Mutating a nanobody against an HNH endonuclease

An asparagine in a target loop stands out at this site, drawing hydrogen bonds from both the framework and CDR2 of the starting nanobody. The target is a NUMOD4 motif-containing HNH endonuclease from Burkholderiales, or possibly one domain of it. Every structure, gain, loss and tie described here is a computational estimate, not a measurement.

Target sequence: MSEENWKPVVGYEDSYEVSDHGRVRSLYREKEFMARWGMAKMRFPAKLMKISATTTGYLYVGLSKDARPKKHLIHRLVMAAFVGESSMDVNHKDGNKSNNHVSNLEYCTSSENNRHRSRVLGKVIGSSNTAAVLTEKDIPIIRADTRKLKDIAADYGVTLQAIWYVKKRKNWSHIE

Starting nanobody: EVQLVESGGGLVQAGGSLRLSCVASGITLDNQHLAWYRQPPGNERDWVATIGDDWANYADSVKGRFTVSRDNAKNTLYLQMNSLEPEDTATYYCWDTWHMIWGQGTLVTVSS

Here is the predicted structure of the unmutated complex.
């Protein structure tokens, strides 16, 4: 079991910490405010913060500063604390947007991020945004090929699923 | 010692269903982010689904067919797999994202 390391959240150094595993915790703190007849204190206990997901699957946490709550993407907090701040996109190496361990994260351009995500998720169909694209001329050759699917896929630089889809006529059905 | 043990794999015909289980020991599952990955024969492990406190994320290839759930009282994670196809053939692994622990895997074979 790996040790979990905690660092202050950049911009919230006195209030929150983020771990290299993508957890976020509040620190114990007190704040003074003017009540009806004098100064009073509000206490904020230390706790693990609730983590939510966006509609696209990225994890976020709500953090408050000066009574102003803001949503923060977990992968951004992890990268800023453990690697350094950058305006570049953050890529999840294994395709799992919920795995925010720092070893699974990297800064990349939007173009690199889109290419990696498509390859990992296996959603590339035909002429998608990869360099290895099947053509209409390839289809009859692939369908006649009796080798194992993995060997055919390697020859064409595509996934095993792409070859399977061609052979089962799940795509390219207009080609005989 | 923290352990994850998968079960429920087997041979199923295309279009069929299976329910996988992952039993945890040495940790409690509440407040944990747990995932299913799969490794097709001759390929790398692919992410399938993750469950958190009040959300679940799915790989696009399984959305609408697979459902991840958990029973915290039984310390068990589930994967309900419906409308199975041969490309779903793989060894399925349970993964604890925060402890970085893999289970031993359970083989699912989907025949055409």
């Amino acid at each position: 079991m790996s040790e979990e390391n905690w660092k202050p959240v950049v911009g919230y150094e006195d209030s929150y910490e983020v771990s290299d595993h993508g957890r976020v915790r509040s620190l114990y703190r007190e704040k003074e405010f003017m009540a009806r007849w004098g100064m009073a204190k509000m206490r904020f206990p230390a706790k693990l913060m609730k983590i939510s997901a966006t509609t696209t699957g990225y994890l976020y946490v709500g953090l408050s500063k000066d009574a102003r709550p803001k949503k923060h993407l977990i992968h951004r907090l992890v990268m800023a604390a453990f690697v350094g701040e950058s305006s570049m996109d953050v890529n999840h190496k294994d395709g799992n947007k919920s795995n925010n361990h720092v070893s699974n994260l990297e800064y990349c351009t939007s173009s690199e991020n889109n290419r990696h995500r498509s390859r990992v998720l296996g959603k590339v169909i035909g002429s998608s945004n990869t360099a290895a694209v099947l053509t209409e001329k390839d289809i009859p050759i692939i369908r006649a090929d009796t080798r194992k699917l993995k060997d055919i896929a390697a020859d064409y630089g595509v996934t095993l699923q792409a070859i399977w889809y061609v052979k089962k006529r799940k795509n390219w059905s207009h080609i005989e | 010692e923290v352990q994850l043990v998968e079960s429920g794999g087997g041979l199923v015909q295309a279009g069929g269903s299976l329910r996988l289980s992952c039993v945890a020991s040495g940790i409690t599952l509440d407040n944990q982010h747990l995932a299913w990955y799969r490794q097709p024969p001759g390929n790398e492990r692919d992410w399938v689904a993750t469950i958190g406190d009040d959300w679940a994320n799915y790989a696009d290839s399984v959305k609408g067919r697979f459902t991840v759930s958990r029973d915290n009282a039984k310390n068990t994670l589930y994967l309900q797999m419906n409308s199975l196809e041969p490309e779903d053939t793989a060894t399925y692994y349970c993964w604890d994202t925060w402890h970085m622990i893999w289970g031993q895997g359970t083989l699912v074979t989907v025949s055409s």

Residues are numbered sequentially along each chain, not by an antibody scheme. All mutations are in the binder, and each mutant is built from and compared with the incumbent, the best design so far.

Mutant 1. What does N57Q/W98F do in CDR2 and CDR3? Prediction: It ranks lower than the starting design. Binder Q57 keeps the hydrogen bond to the backbone of target G57 but loses the one to target S98, which binder T50 picks up. Binder F98 still rests against target R23 and I51 and adds a backbone hydrogen bond to target H21. The longer amide or the smaller ring may fit less well.

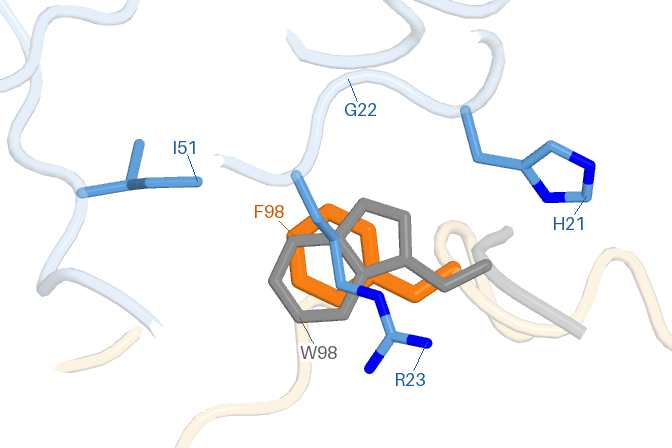
W98F beside target H21, G22, R23 and I51, with the old side chain gray, the new one orange and target residues blue. Dashes in these pictures mark polar contacts in a single prediction; the description keeps to bonds found in a majority of the models.

Mutant 2. What if CDR2 takes two glycines, D54G/N57G? Prediction: Binding is expected to weaken sharply. In the incumbent, binder D54 forms a salt bridge with target K50, and binder N57 hydrogen-bonds to target G57 and S98. The mutant cannot be placed reliably, perhaps because glycine removes those side chains and loosens the loop.

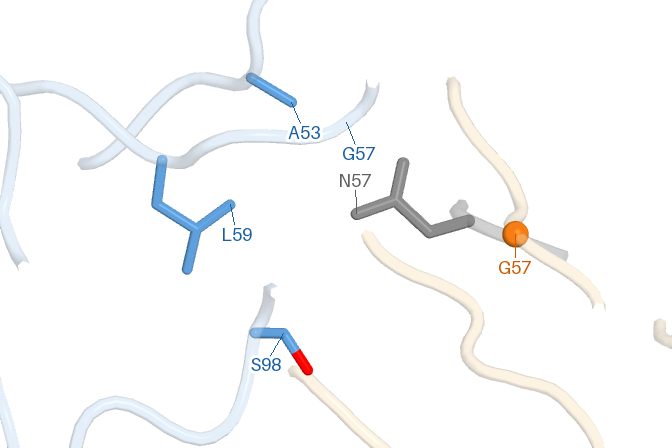
N57G near target A53, G57, L59 and S98.

Mutant 3. How does H99T/M100N fare in CDR3? Prediction: It ranks far lower. Binder H99 lay against target M1, and binder M100 against target H21 and H101. Shorter polar side chains may cover that surface poorly, though no dependable complex emerges to check.

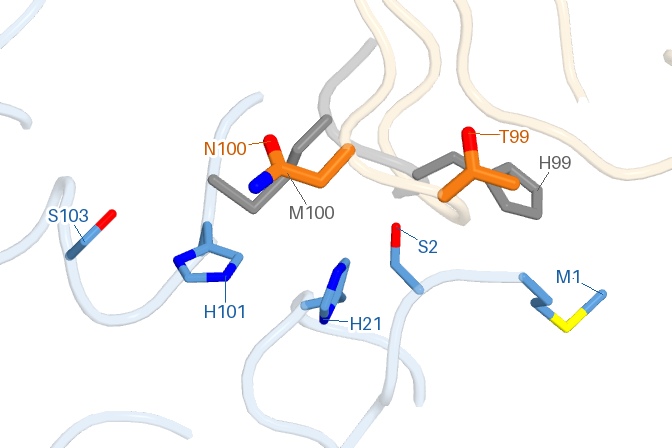
H99T/M100N near target M1, S2, H21, H101 and S103.

Mutant 4. What follows from H33I/M100Q? Prediction: It ranks about level, and the starting design stays. In CDR1, binder I33 meets target I51 as the histidine did. Binder Q100 keeps contact with target H101 but not H21. Both mutations may be tolerated, or their effects may cancel.

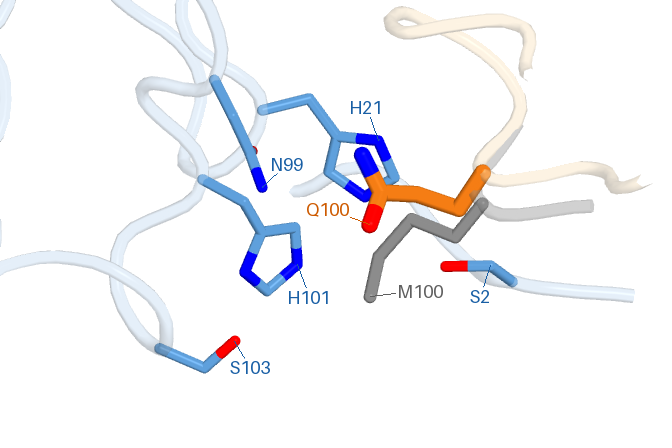
M100Q near target S2, H21, N99, H101 and S103.

Mutant 5. And the pairing H33I's partner site makes with its neighbour in CDR3, W98Q/M100I? Prediction: This mutant is predicted to bind far worse. Binder W98 lay against target R23 and I51, and binder M100 against target H21 and H101. The new binding mode is uncertain. Losing the broad ring or the flexible methionine could be responsible.

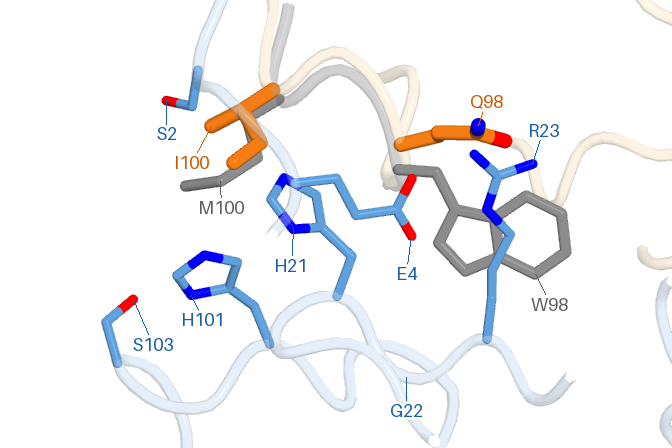
W98Q/M100I laid onto the incumbent's pose, near target S2, E4, H21, G22, R23, H101 and S103.

Mutant 6. What comes of H33I/T50A? Prediction: It ranks higher and becomes the incumbent, carrying both mutations forward. Binder I33 retains contact with target I51, a natural hydrophobic pairing. In CDR2, binder T50 hydrogen-bonded to target N96 and leaned on target S98, whereas alanine only grazes them. No new contact explains the gain, and neither mutation is tested alone.

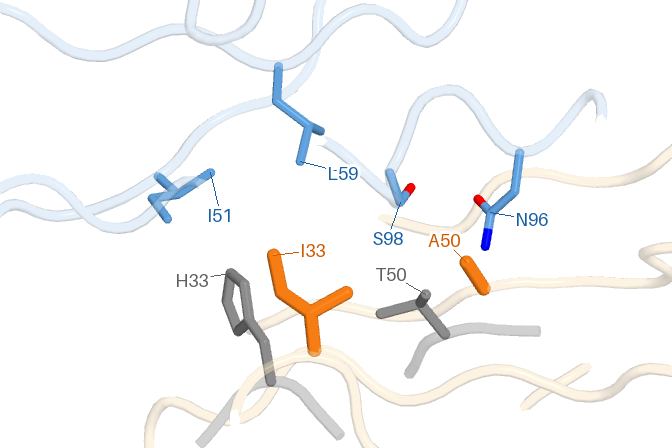
H33I/T50A near target I51, L59, N96 and S98.

Mutant 7. What happens with hydrophobic side chains in CDR2, D54W/N57L? Prediction: The ranking falls steeply. Tryptophan cannot replace the salt bridge to target K50, and leucine's side chain cannot hydrogen-bond to target G57 or S98. That may be why no convincing pose is found.

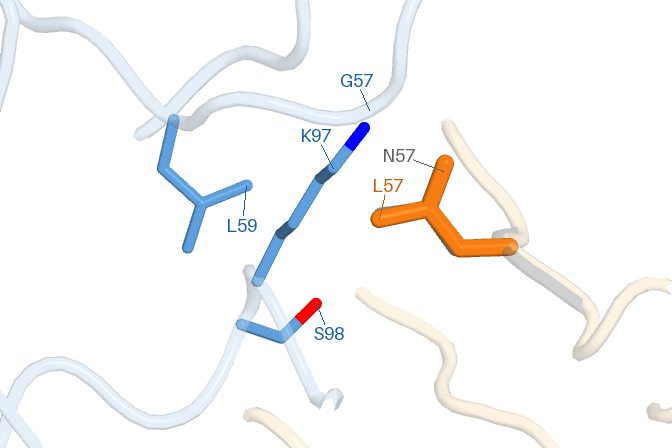
N57L laid onto the incumbent's pose, near target G57, L59, K97 and S98.

Mutant 8. Where does W95S/T97Q in CDR3 land? Prediction: It ranks lower. Binder Q97 gains a hydrogen bond to the backbone of target S98, which threonine hardly reached. However, binder S95 loses the tryptophan's contact with target N99, the nanobody shifts, and binder I33 leaves target I51. The lost packing seems to outweigh the new bond.

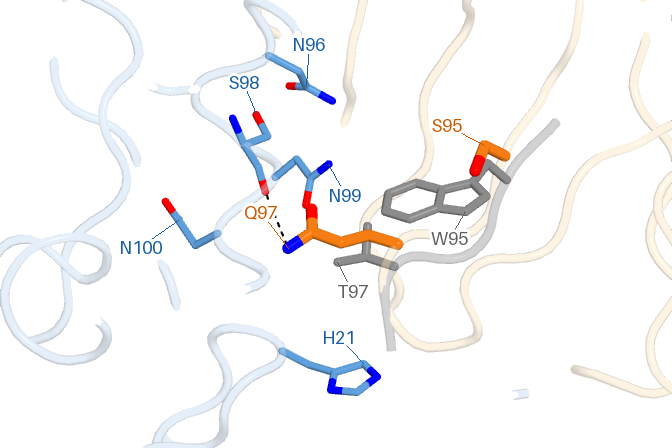
W95S/T97Q near target H21, N96, S98, N99 and N100.

Mutant 9. How about A50S/H99V? Prediction: It is predicted to weaken binding greatly. Serine returns a hydroxyl to a position near target N96 and S98, while valine replaces the histidine that touched target M1. Without a trustworthy pose, the cause remains open.

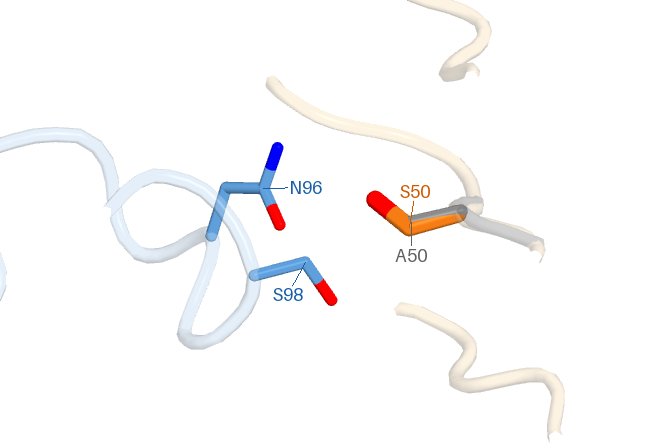
A50S laid onto the incumbent's pose, near target N96 and S98.

Mutant 10. What is the effect of I33V/N57K? Prediction: It ranks far below the incumbent, with no settled placement. Valine offers less surface to target I51, and a long, charged lysine probably cannot reproduce the asparagine's bonds to target G57 and S98.

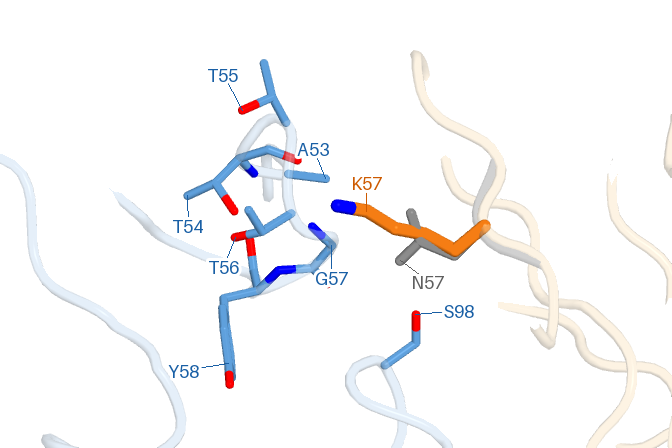
N57K laid onto the incumbent's pose, near target A53, T54, T55, T56, G57, Y58 and S98.

Mutant 11. And I33E/N57T, at the same positions? Prediction: Modelled binding is much worse, and the pose is again unreliable. Glutamate would put a charge against hydrophobic target I51, while threonine may be too short to bridge target G57 and S98.

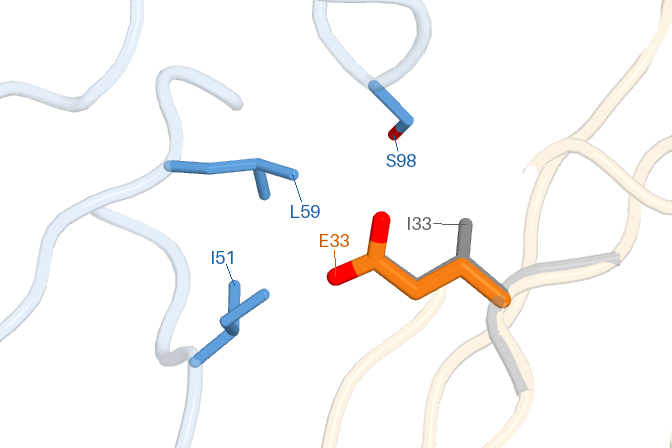
I33E laid onto the incumbent's pose, near target I51, L59 and S98.

Mutant 12. What do the amides of A35N/T97Q bring? Prediction: They are predicted to strengthen binding, and both join the incumbent. Binder A35 in CDR1 only brushed target N96, whereas asparagine hydrogen-bonds to it. Binder Q97 again bonds to the backbone of target S98, now with binder W95 intact. Together these bonds plausibly outweigh the packing that binder Y37 loses against target D94.

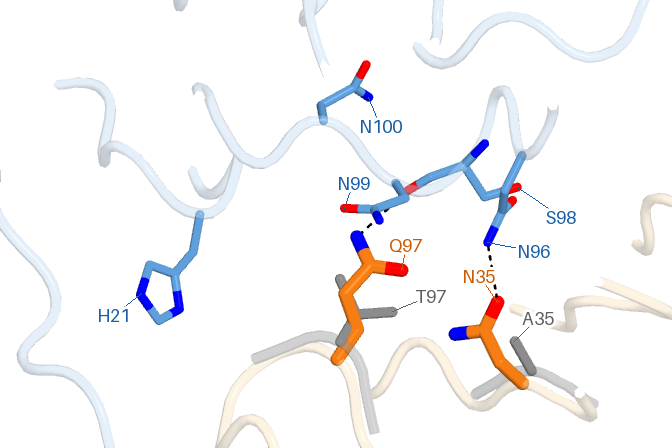
A35N/T97Q near target H21, N96, S98, N99 and N100.

Mutant 13. How does CDR3 respond to W95P/M100I? Prediction: The mutant ranks far lower. Binder P95 loses the contact with target N99, and binder I100 meets target S2 instead of H21 and H101. The nanobody moves, so that target S98 gains a hydrogen bond from binder N35 but loses those from binder N57 and Q97. Altered CDR3 packing may be unsettling the polar contacts nearby.

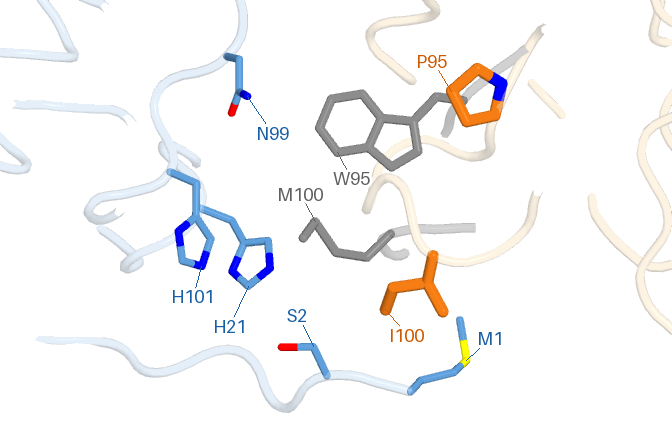
W95P/M100I near target M1, S2, H21, N99 and H101.

Mutant 14. What results from N35L/D54E? Prediction: It is predicted to bind much worse, and its position on the target is unresolved. Leucine lacks the amide that bonded to target N96. Glutamate keeps the charge that paired with target K50, but its extra length may spoil the geometry.

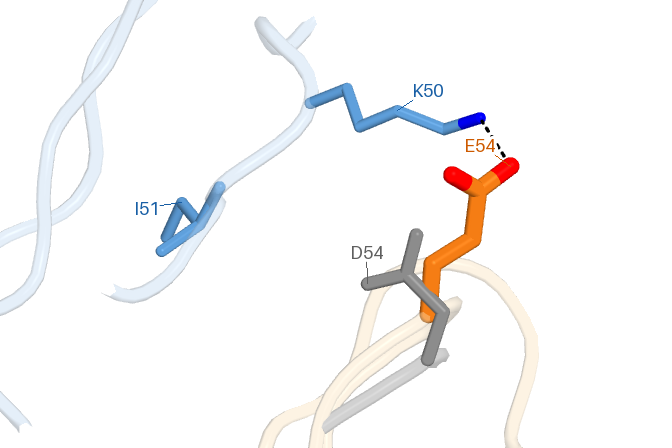
D54E near target K50 and I51.

Mutant 15. Where does D54L/N57A stand? Prediction: It ranks far lower. Binder L54 merely skims target K50, with no salt bridge, and binder A57 makes no lasting contact. Between them, binder W55 loses its hydrogen bond to the backbone of target I51 and its contact with target S52. This suggests that its polar neighbours help hold it in place.

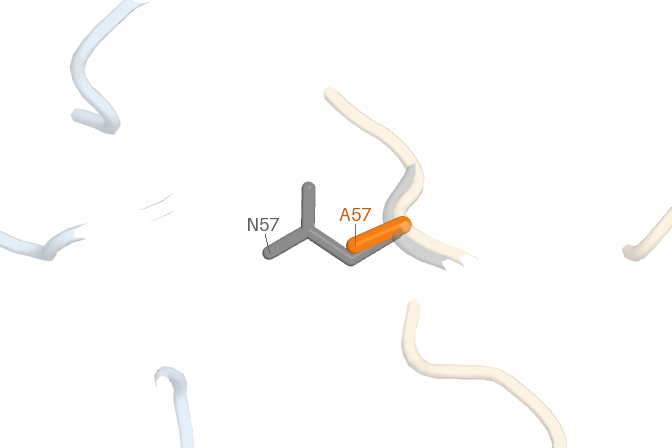
N57A with the old binder laid onto the new pose, where no target residue is close enough to draw.

The best design overall is mutant 12, which carries H33I/A35N/T50A/T97Q. It ranks far higher than the start and has a confidently predicted interface.

Final nanobody: EVQLVESGGGLVQAGGSLRLSCVASGITLDNQILNWYRQPPGNERDWVAAIGDDWANYADSVKGRFTVSRDNAKNTLYLQMNSLEPEDTATYYCWDQWHMIWGQGTLVTVSS

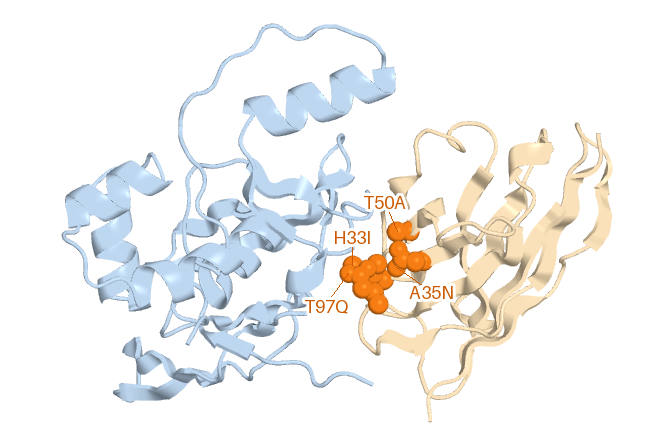
The whole final complex, with the target pale blue, the binder pale orange and side chains that differ from the start as orange spheres.

What does this target want from a binder? The predictions favor hydrogen-bonding partners for the target loop that holds D94, N96 and S98. Binder N35 and framework Y37 and W47 bond to target N96, with Y37 also reaching target D94. The amides of binder N57 and Q97 engage target S98, while a small alanine suffices at binder position 50. Binder D54 supplies an acid opposite target K50.

Around these bonds, the predictions favor hydrophobic and aromatic packing. Binder I33 meets target I51, binder W55 covers target S52, A53 and L59, and binder W95 lies against target N99. Binder W98 spans target H21 to R23 and I51, and binder M100 touches target H21 and H101.

The predictions disfavor replacing binder D54, N57, W95, W98 or H99, since every mutant that does so ranks lower. Because mutations always come in pairs, the cost of each single replacement remains an inference.